Student: How can a nanobody grip a site where greasy strand residues lie among charged and polar ones? The target is the U6 snRNA-associated Sm-like protein LSm5 from Asteraceae.

Target sequence: MAHNPSQLLPSELIDRCIGSKIWVIMKGDKELVGTLKGFDVYVNMVLEDVTEYEITPEGRRITKLDQILLNGNNIAILVPGGSPDPE

Starting nanobody: QVQLVESGGGLVQAGGSLRLSCAASGFTDNIVAEYWYRQAPGKEREWVAAIFVSSGTPRYADSVKGRFTISRDNAKNTVYLQMNSLKPEDTAVYYCNVDVAVSGYLLKSYWGQGTQVTVSA

Here is the predicted structure of the unmutated complex.
């Protein structure tokens, strides 16, 4: 039971990003940028308006996806509000 | 495919309450998450509330926290939005939205037709 309500849990920080773009770096060679629609206690995420970037020896592969469910086990880094494209 | 039927909208005075319902039918076994959105005239559609089917944990936009409650009746595949302490700023068309697992990680999103909520001063 928490006695310090001024401190945010990691899940509360992610919760504040619902409706905003998030950059997700997956285990392996994939990254995603999409709008976070929601997530569960296991950090499984629903994203919409997704751009998927796959890094291959032949170059960067880009795929557009409408809505996806990401398995929390496959996420390496979350960047709230971030994007691989600066500016 | 999934079909959504919204109900419970109407005209109410400020400070009043309404309860919206969204009944889902069709291939509902794969619903992952359910949402309420709203759109006021001349504005973009905005997120209001969400609930993940697996965890049952609700989430809310800051503008409605403490006033609105989302809940789900899993047996009826029905989601509710209890709206209390309504303000004129809550006037909008309210839309039910569901995301359904279809293949691999891919989801398909379904939308209701919307129900009008009007809050008079």
């Amino acid at each position: 039971m928490a006695h310090n309500p001024s401190q945010l849990l990691p899940s509360e920080l992610i919760d504040r990003c619902i409706g905003s773009k998030i950059w997700v770096i997956m285990k392996g060679d994939k990254e995603l940028v999409g709008t976070l629609k929601g997530f569960d206690v296991y950090v499984n995420m629903v994203l919409e308006d997704v751009t998927e970037y796959e890094i291959t020896p032949e170059g960067r592969r880009i795929t557009k996806l409408d809505q996806i469910l990401l398995n929390g086990n496959n996420i390496a880094i979350l960047v709230p509000g971030g994007s691989p494209d600066p500016e | 495919q999934v079909q959504l039927v919204e109900s419970g909208g109407g005209l109410v005075q400020a400070g009043g309450s309404l309860r919206l319902s969204c009944a889902a039918s069709g291939f509902t076994d794969n619903i992952v998450a359910e949402y309420w959105y709203r759109q006021a005239p001349g504005k973009e559609r905005e997120w209001v509330a969400a609930i993940f089917v697996s965890s049952g944990t609700p989430r809310y936009a800051d503008s409605v926290k403490g006033r609105f409650t989302i809940s789900r009746d899993n047996a009826k595949n029905t989601v509710y939005l209890q709206m209390n302490s309504l303000k004129p700023e809550d006037t909008a068309v309210y839309y039910c939205n569901v995301d359904v697992a279809v293949s691999g990680y891919l989801l398909k999103s379904y939308w209701g037709q919307g129900t009008q909520v009007t809050v008079s001063a």

Tutor: It must cover hydrophobic surface without stranding charges. All structures and outcomes here are computed, not measured. Numbering is sequential along each chain, and mutations are always in the binder.

Student: In the first round, do Val32 to Ile and Arg59 to Asp make a stronger or weaker binder?

Tutor: Neither, by prediction, so the start remains the working design. In CDR1, Ile32 rests on target Leu69 as Val did. In CDR2, Arg59 pairs with target Asp15 and lies against Ile18 and Phe39, whereas Asp59 merely brings a like charge near Asp15. Binder Trp47 gains a hydrogen bond to target Lys37's backbone, perhaps compensating.

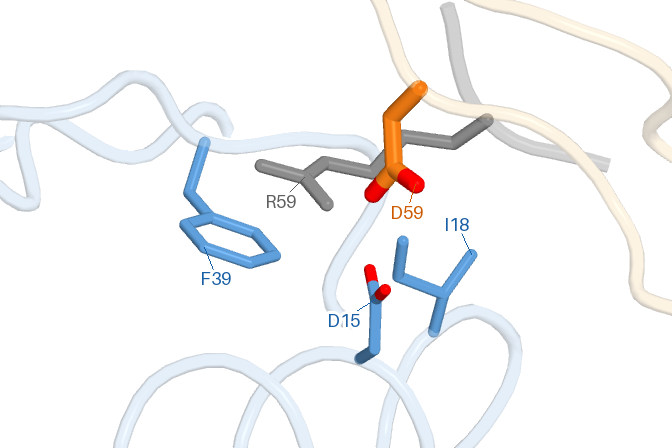
Arg59 to Asp, old side chain gray and new orange, with target Asp15, Ile18 and Phe39 in blue. The close-ups each come from a single predicted structure, whose polar contacts are dashed; the text goes by what most predictions agree on, which may be fewer bonds.

Student: Do Asp99 to Ser and Ala101 to Gln, in CDR3, push affinity up or down?

Tutor: Up, in the prediction, and both are kept. Position 99 trades a salt bridge with target Lys37 for a hydrogen bond to Gln67, while Gln101 newly grazes Leu69. Neutral serine may be cheaper to bury, though either mutation could be responsible.

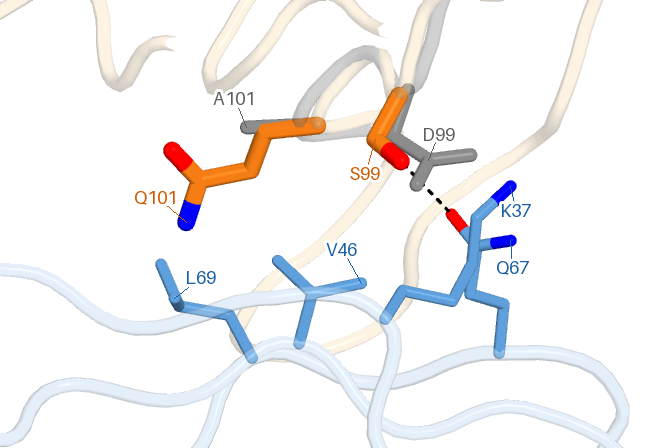
Asp99 to Ser and Ala101 to Gln, with target Lys37, Gln67 and Leu69.

Student: Do Ser54 to Arg and Tyr105 to Trp favor binding or disfavor it?

Tutor: They are predicted to favor it, and join the working design. In CDR2, position 54 loses its faint touch on target Asp40. In CDR3, the ring at 105 moves from target Leu65 and Ile68 to Leu70, keeping the backbone hydrogen bond with Leu69. The larger ring may suit that greasy surface.

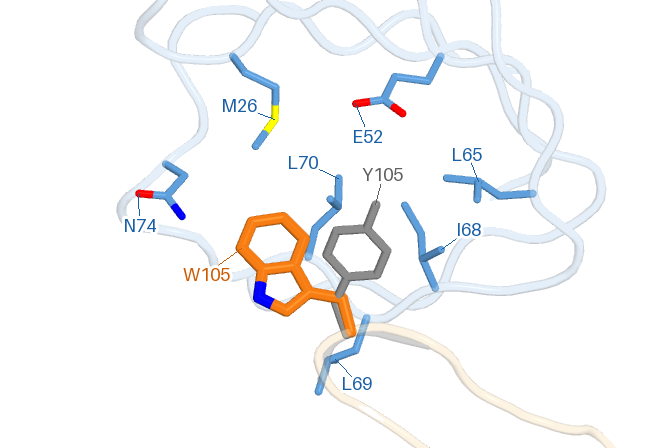
Tyr105 to Trp, with target Leu65, Ile68, Leu69 and Leu70.

Student: What would you anticipate from Tyr35 to Arg with Arg59 to Leu?

Tutor: A steep decline in predicted binding, with no reliable placement on the target. CDR1's Tyr35 lies against target Lys37, which might repel arginine. Leucine cannot reproduce Arg59's salt bridge to Asp15 or its hydrogen bond to Phe39's backbone.

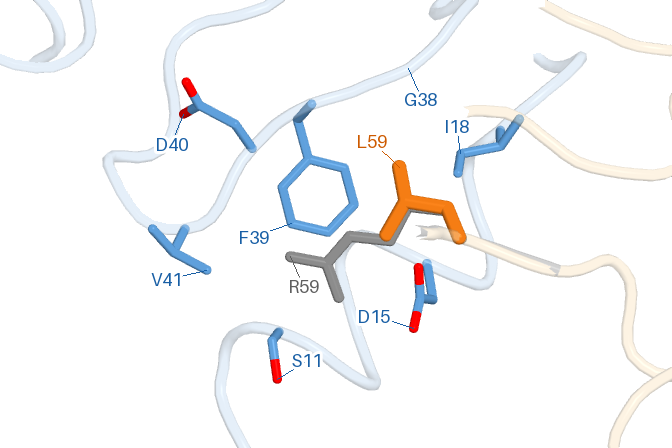
Arg59 to Leu, overlaid on the earlier pose, with target Asp15, Ile18 and Phe39.

Student: What do Ser55 to Asn and Ser109 to Ala do to affinity?

Tutor: They leave computed affinity about the same and are not kept. In CDR2, Asn55 adds a hydrogen bond to target Asp40, which serine already touches; it may only replace one with water. CDR3's position 109 stops brushing Lys37 and still skims Gln67.

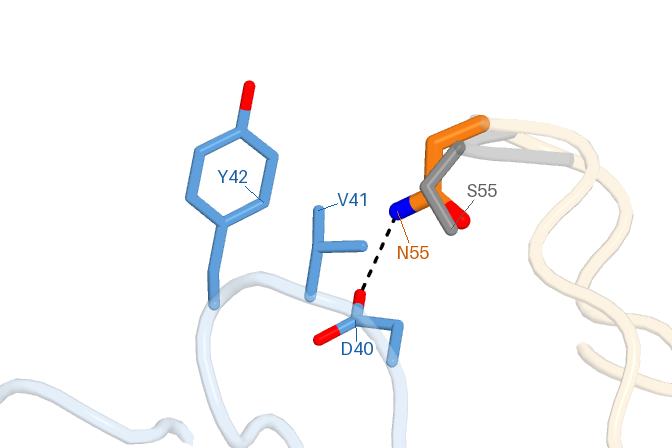
Ser55 to Asn, with target Asp40, Val41 and Tyr42.

Student: With Arg59 to Tyr and Leu107 to Thr, would binding get stronger?

Tutor: No, it is predicted to weaken sharply, leaving no trustworthy pose. Tyrosine removes the charge facing target Asp15. CDR3's Leu107 nestles against target Val46, Gln67, Ile68 and Leu69, a patch that small, polar threonine probably covers poorly.

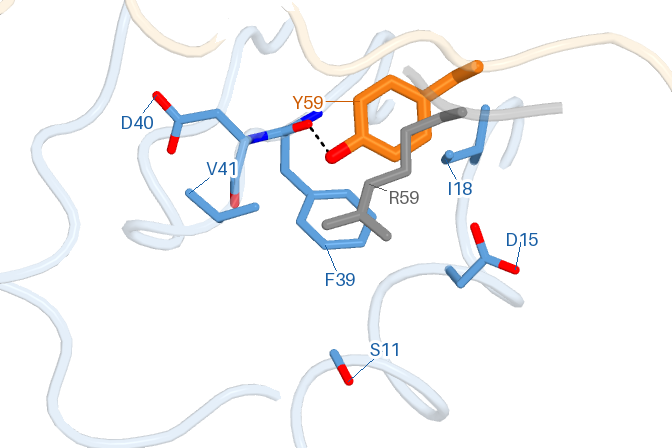
Arg59 to Tyr, with target Asp15, Ile18 and Phe39.

Student: Is the variant with Ser99 to Phe and Trp105 to Met stronger or weaker?

Tutor: Much weaker, as modelled. Phe99 presses on target Val46 and Gln67, giving up serine's hydrogen bond. Met105 keeps the backbone bond but rests on Ile68 instead of Leu70. Binder Asn97 loses its hydrogen bond to target Lys37, although Tyr35 gains one to that residue's backbone. Added grease may not repay the disturbed polar contacts.

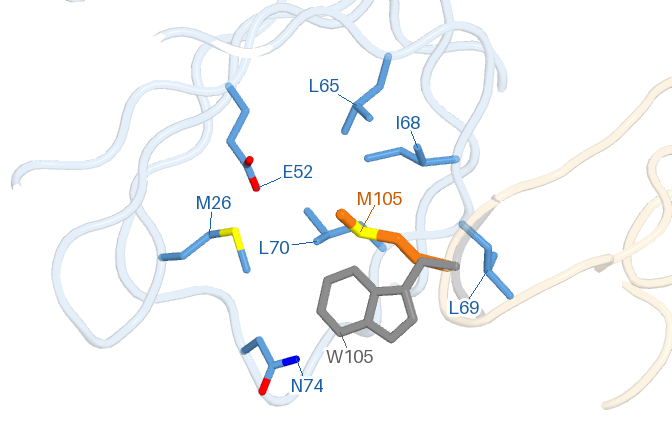
Trp105 to Met, with target Ile68, Leu69 and Leu70.

Student: Do Tyr35 to Lys and Ser55 to Val move affinity up or down?

Tutor: Far down, by prediction, and the pose is uncertain. Lysine would replace the ring on target Lys37 with a like charge, and valine would set a hydrophobic branch beside Asp40. Either could hurt.

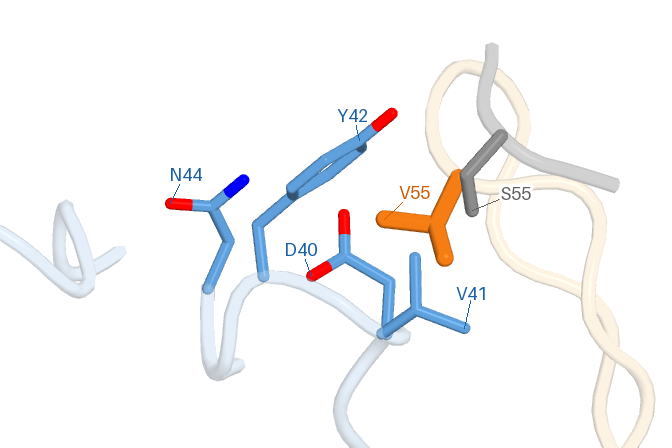
Ser55 to Val, overlaid on the earlier pose, with target Asp40, Val41 and Tyr42.

Student: Do Tyr35 to Asp and Leu107 to Asp favor binding?

Tutor: They strongly disfavor it in the model, which finds no convincing arrangement. Aspartate might complement target Lys37, but it sacrifices Tyr35's ring, and at 107 it would push a charge into leucine's greasy seat.

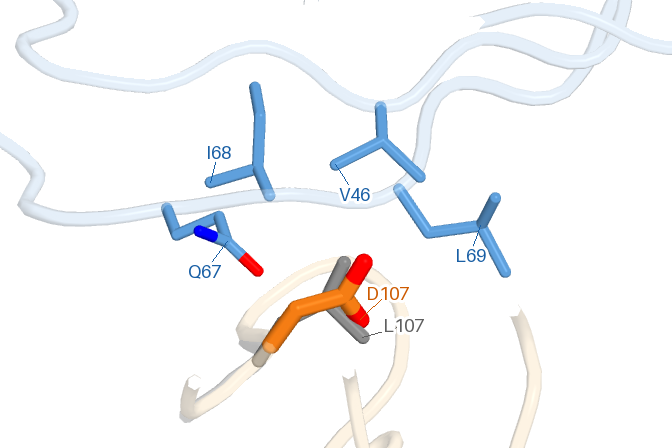
Leu107 to Asp, overlaid on the earlier pose, with target Val46, Gln67, Ile68 and Leu69.

Student: What do you anticipate from Tyr35 to Phe with Leu107 to Phe?

Tutor: A large predicted decline, without a dependable pose. Position 35 loses only a hydroxyl, so I suspect the rigid ring at 107 fits target Val46 and Leu69 poorly, but the mutations are not separated.

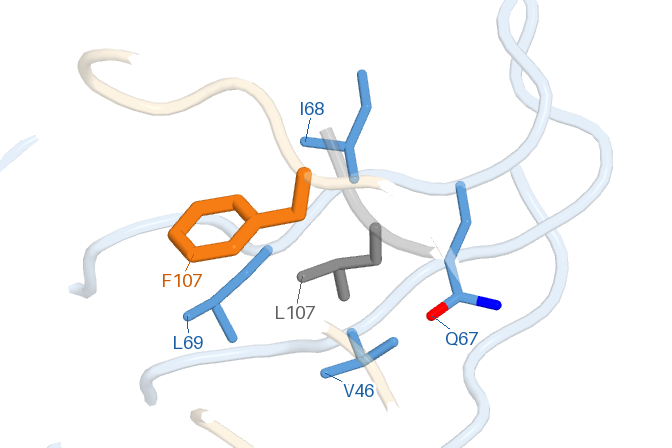
Leu107 to Phe, with target Val46, Gln67, Ile68 and Leu69.

Student: What do Tyr35 to Gln and Leu107 to Trp do to affinity?

Tutor: They greatly reduce predicted affinity, and the placement is unresolved. Glutamine offers target Lys37 no ring. Tryptophan's bulk might disrupt both leucine's packing and its backbone hydrogen bond with target Gln67.

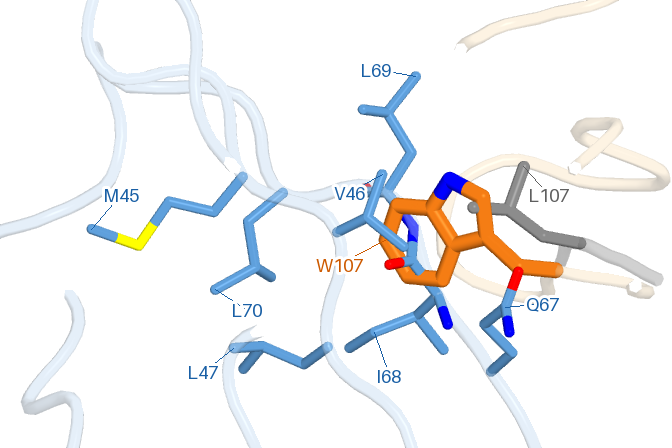
Leu107 to Trp, overlaid on the earlier pose, with target Val46, Gln67, Ile68 and Leu69.

Student: Would Phe52 to Trp with Trp105 to Arg strengthen binding?

Tutor: No, predicted binding stays about level, so the working design stands. CDR2's Phe52 covers target Gly38, Phe39, Asp40 and Val46; tryptophan also reaches Asn44, Met45 and Leu69. Arg105 leaves Leu70 for a salt bridge with target Glu52, though near positive Lys30. Meanwhile binder Thr57 loses its hold on Asp40 and Val41, and Arg59 its bond to Phe39's backbone, so gains and losses may cancel.

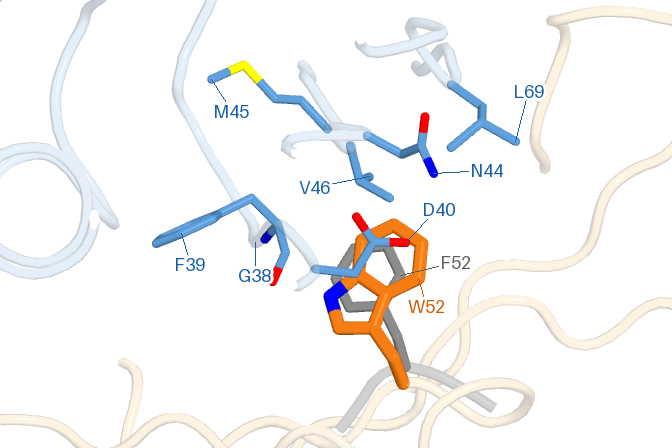
Phe52 to Trp, with target Gly38, Phe39, Asp40, Asn44 and Val46.

Student: Do Pro58 to Thr and Trp105 to Arg give a stronger or weaker binder?

Tutor: Stronger, by prediction, and both are kept. Arg105 again pairs with target Glu52 near Lys30, retaining the backbone bond to Leu69. CDR2's position 58 makes no lasting contact either way, though replacing proline could relax the loop. Binder Arg59 loses its salt bridge to target Asp15 and binder Asp62 approaches that acid, so the contacts explain the gain only partly.

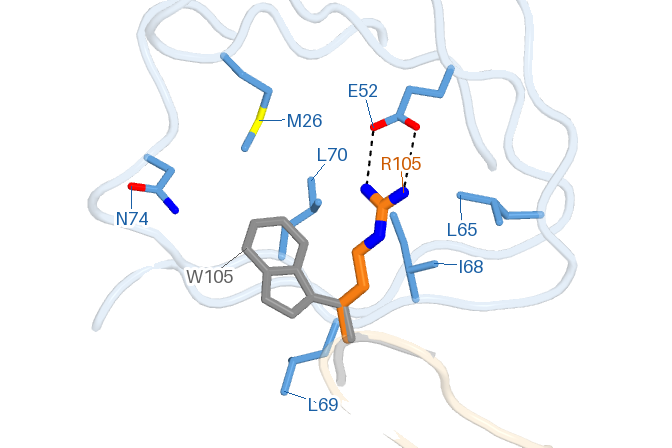
Trp105 to Arg, with target Glu52, Leu69 and Leu70.

Student: Do Phe52 to Trp and Arg59 to Ile push affinity up or down?

Tutor: Down, the model says. Trp52 again spreads further and now hydrogen-bonds to target Phe39's backbone. Ile59 still touches Ile18 and Phe39 but loses arginine's bond to that backbone. Broader contact need not mean a better fit.

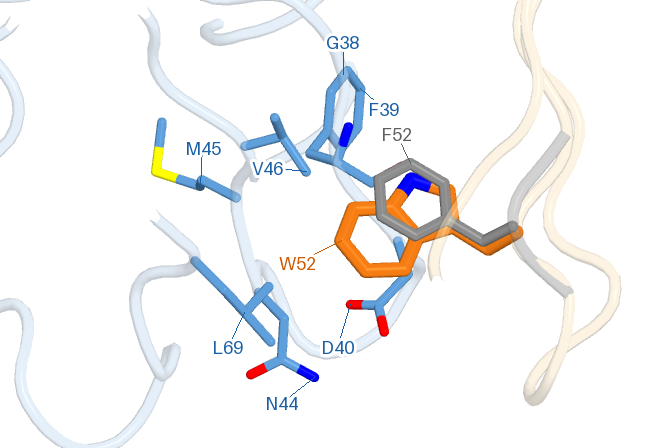
Phe52 to Trp, with target Phe39, Asn44, Met45 and Leu69.

Student: Do Phe52 to Arg and Gln101 to Tyr favor binding or disfavor it?

Tutor: They heavily disfavor predicted binding, and no credible pose emerges. Gln101 only grazes target Leu69, so the likelier cause is replacing the flat ring over Gly38 and Val46 with a flexible charge.

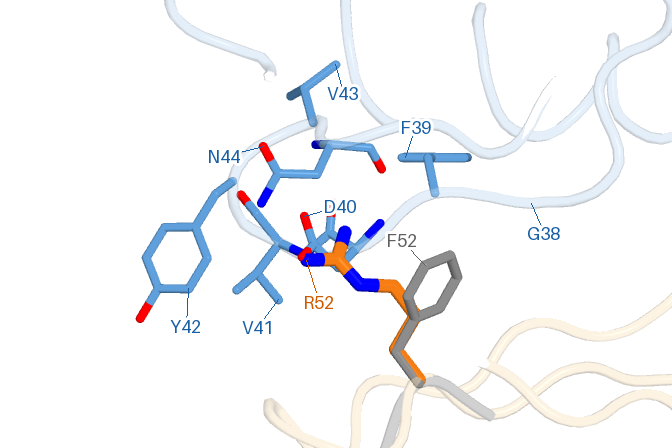
Phe52 to Arg, overlaid on the earlier pose, with target Gly38, Phe39 and Asp40.

Student: What would you expect from Asn97 to Met with Ser109 to Tyr?

Tutor: A large predicted decline, with the docking uncertain. In CDR3, methionine cannot replace Asn97's hydrogen bond to target Lys37, and tyrosine may crowd Lys37 and Gln67, which serine just brushes.

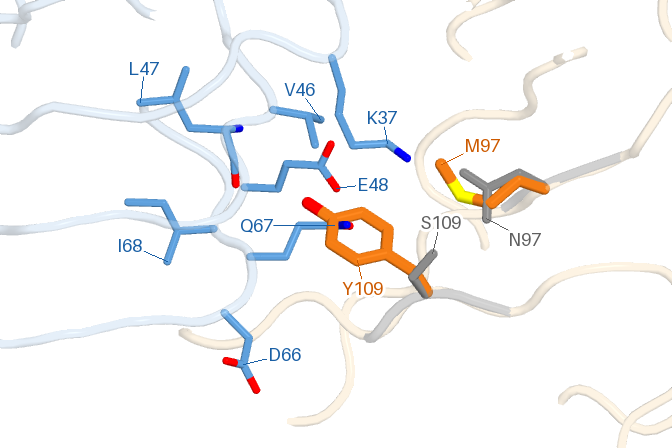
Asn97 to Met and Ser109 to Tyr, overlaid on the earlier pose, with target Lys37 and Gln67.

Student: Which design comes out best?

Tutor: The one carrying Arg54, Thr58, Ser99, Gln101 and Arg105. It is predicted to bind far better than the start, with a confidently modelled interface.

Final sequence: QVQLVESGGGLVQAGGSLRLSCAASGFTDNIVAEYWYRQAPGKEREWVAAIFVRSGTTRYADSVKGRFTISRDNAKNTVYLQMNSLKPEDTAVYYCNVSVQVSGRLLKSYWGQGTQVTVSA

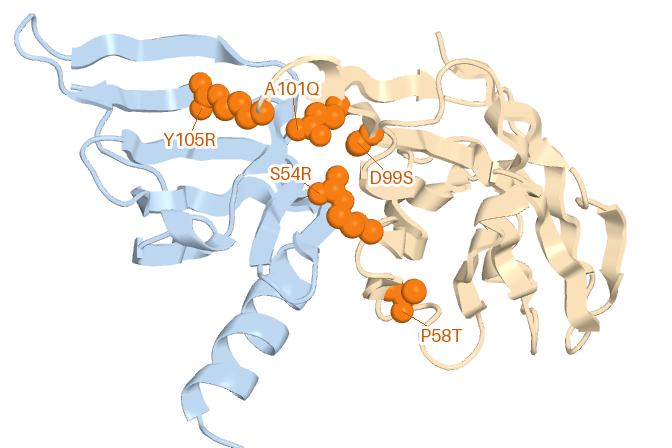
The final complex, target pale blue and binder pale orange, with side chains that differ from the start as orange spheres.

Student: So what does this target want?

Tutor: The predictions favor an aromatic ring at binder position 52 over target Gly38 and Val46, and leucine at 107 against Val46, Ile68 and Leu69. Backbone bonds from 105 and 107 hold the target's strand at Leu69 and Gln67. Around that core, they favor Tyr35 and Asn97 at target Lys37, small polar Ser99 at Gln67, Arg105 at Glu52, and Arg59 along Ile18 and Phe39, although a variant with Asp59 holds level.

They discourage replacing Tyr35 or Leu107, putting charge at 52, adding hydrophobic residues at 55 or 59, and bulk at 97, 99 or 109. Because mutations come in pairs, each single-position preference remains an inference.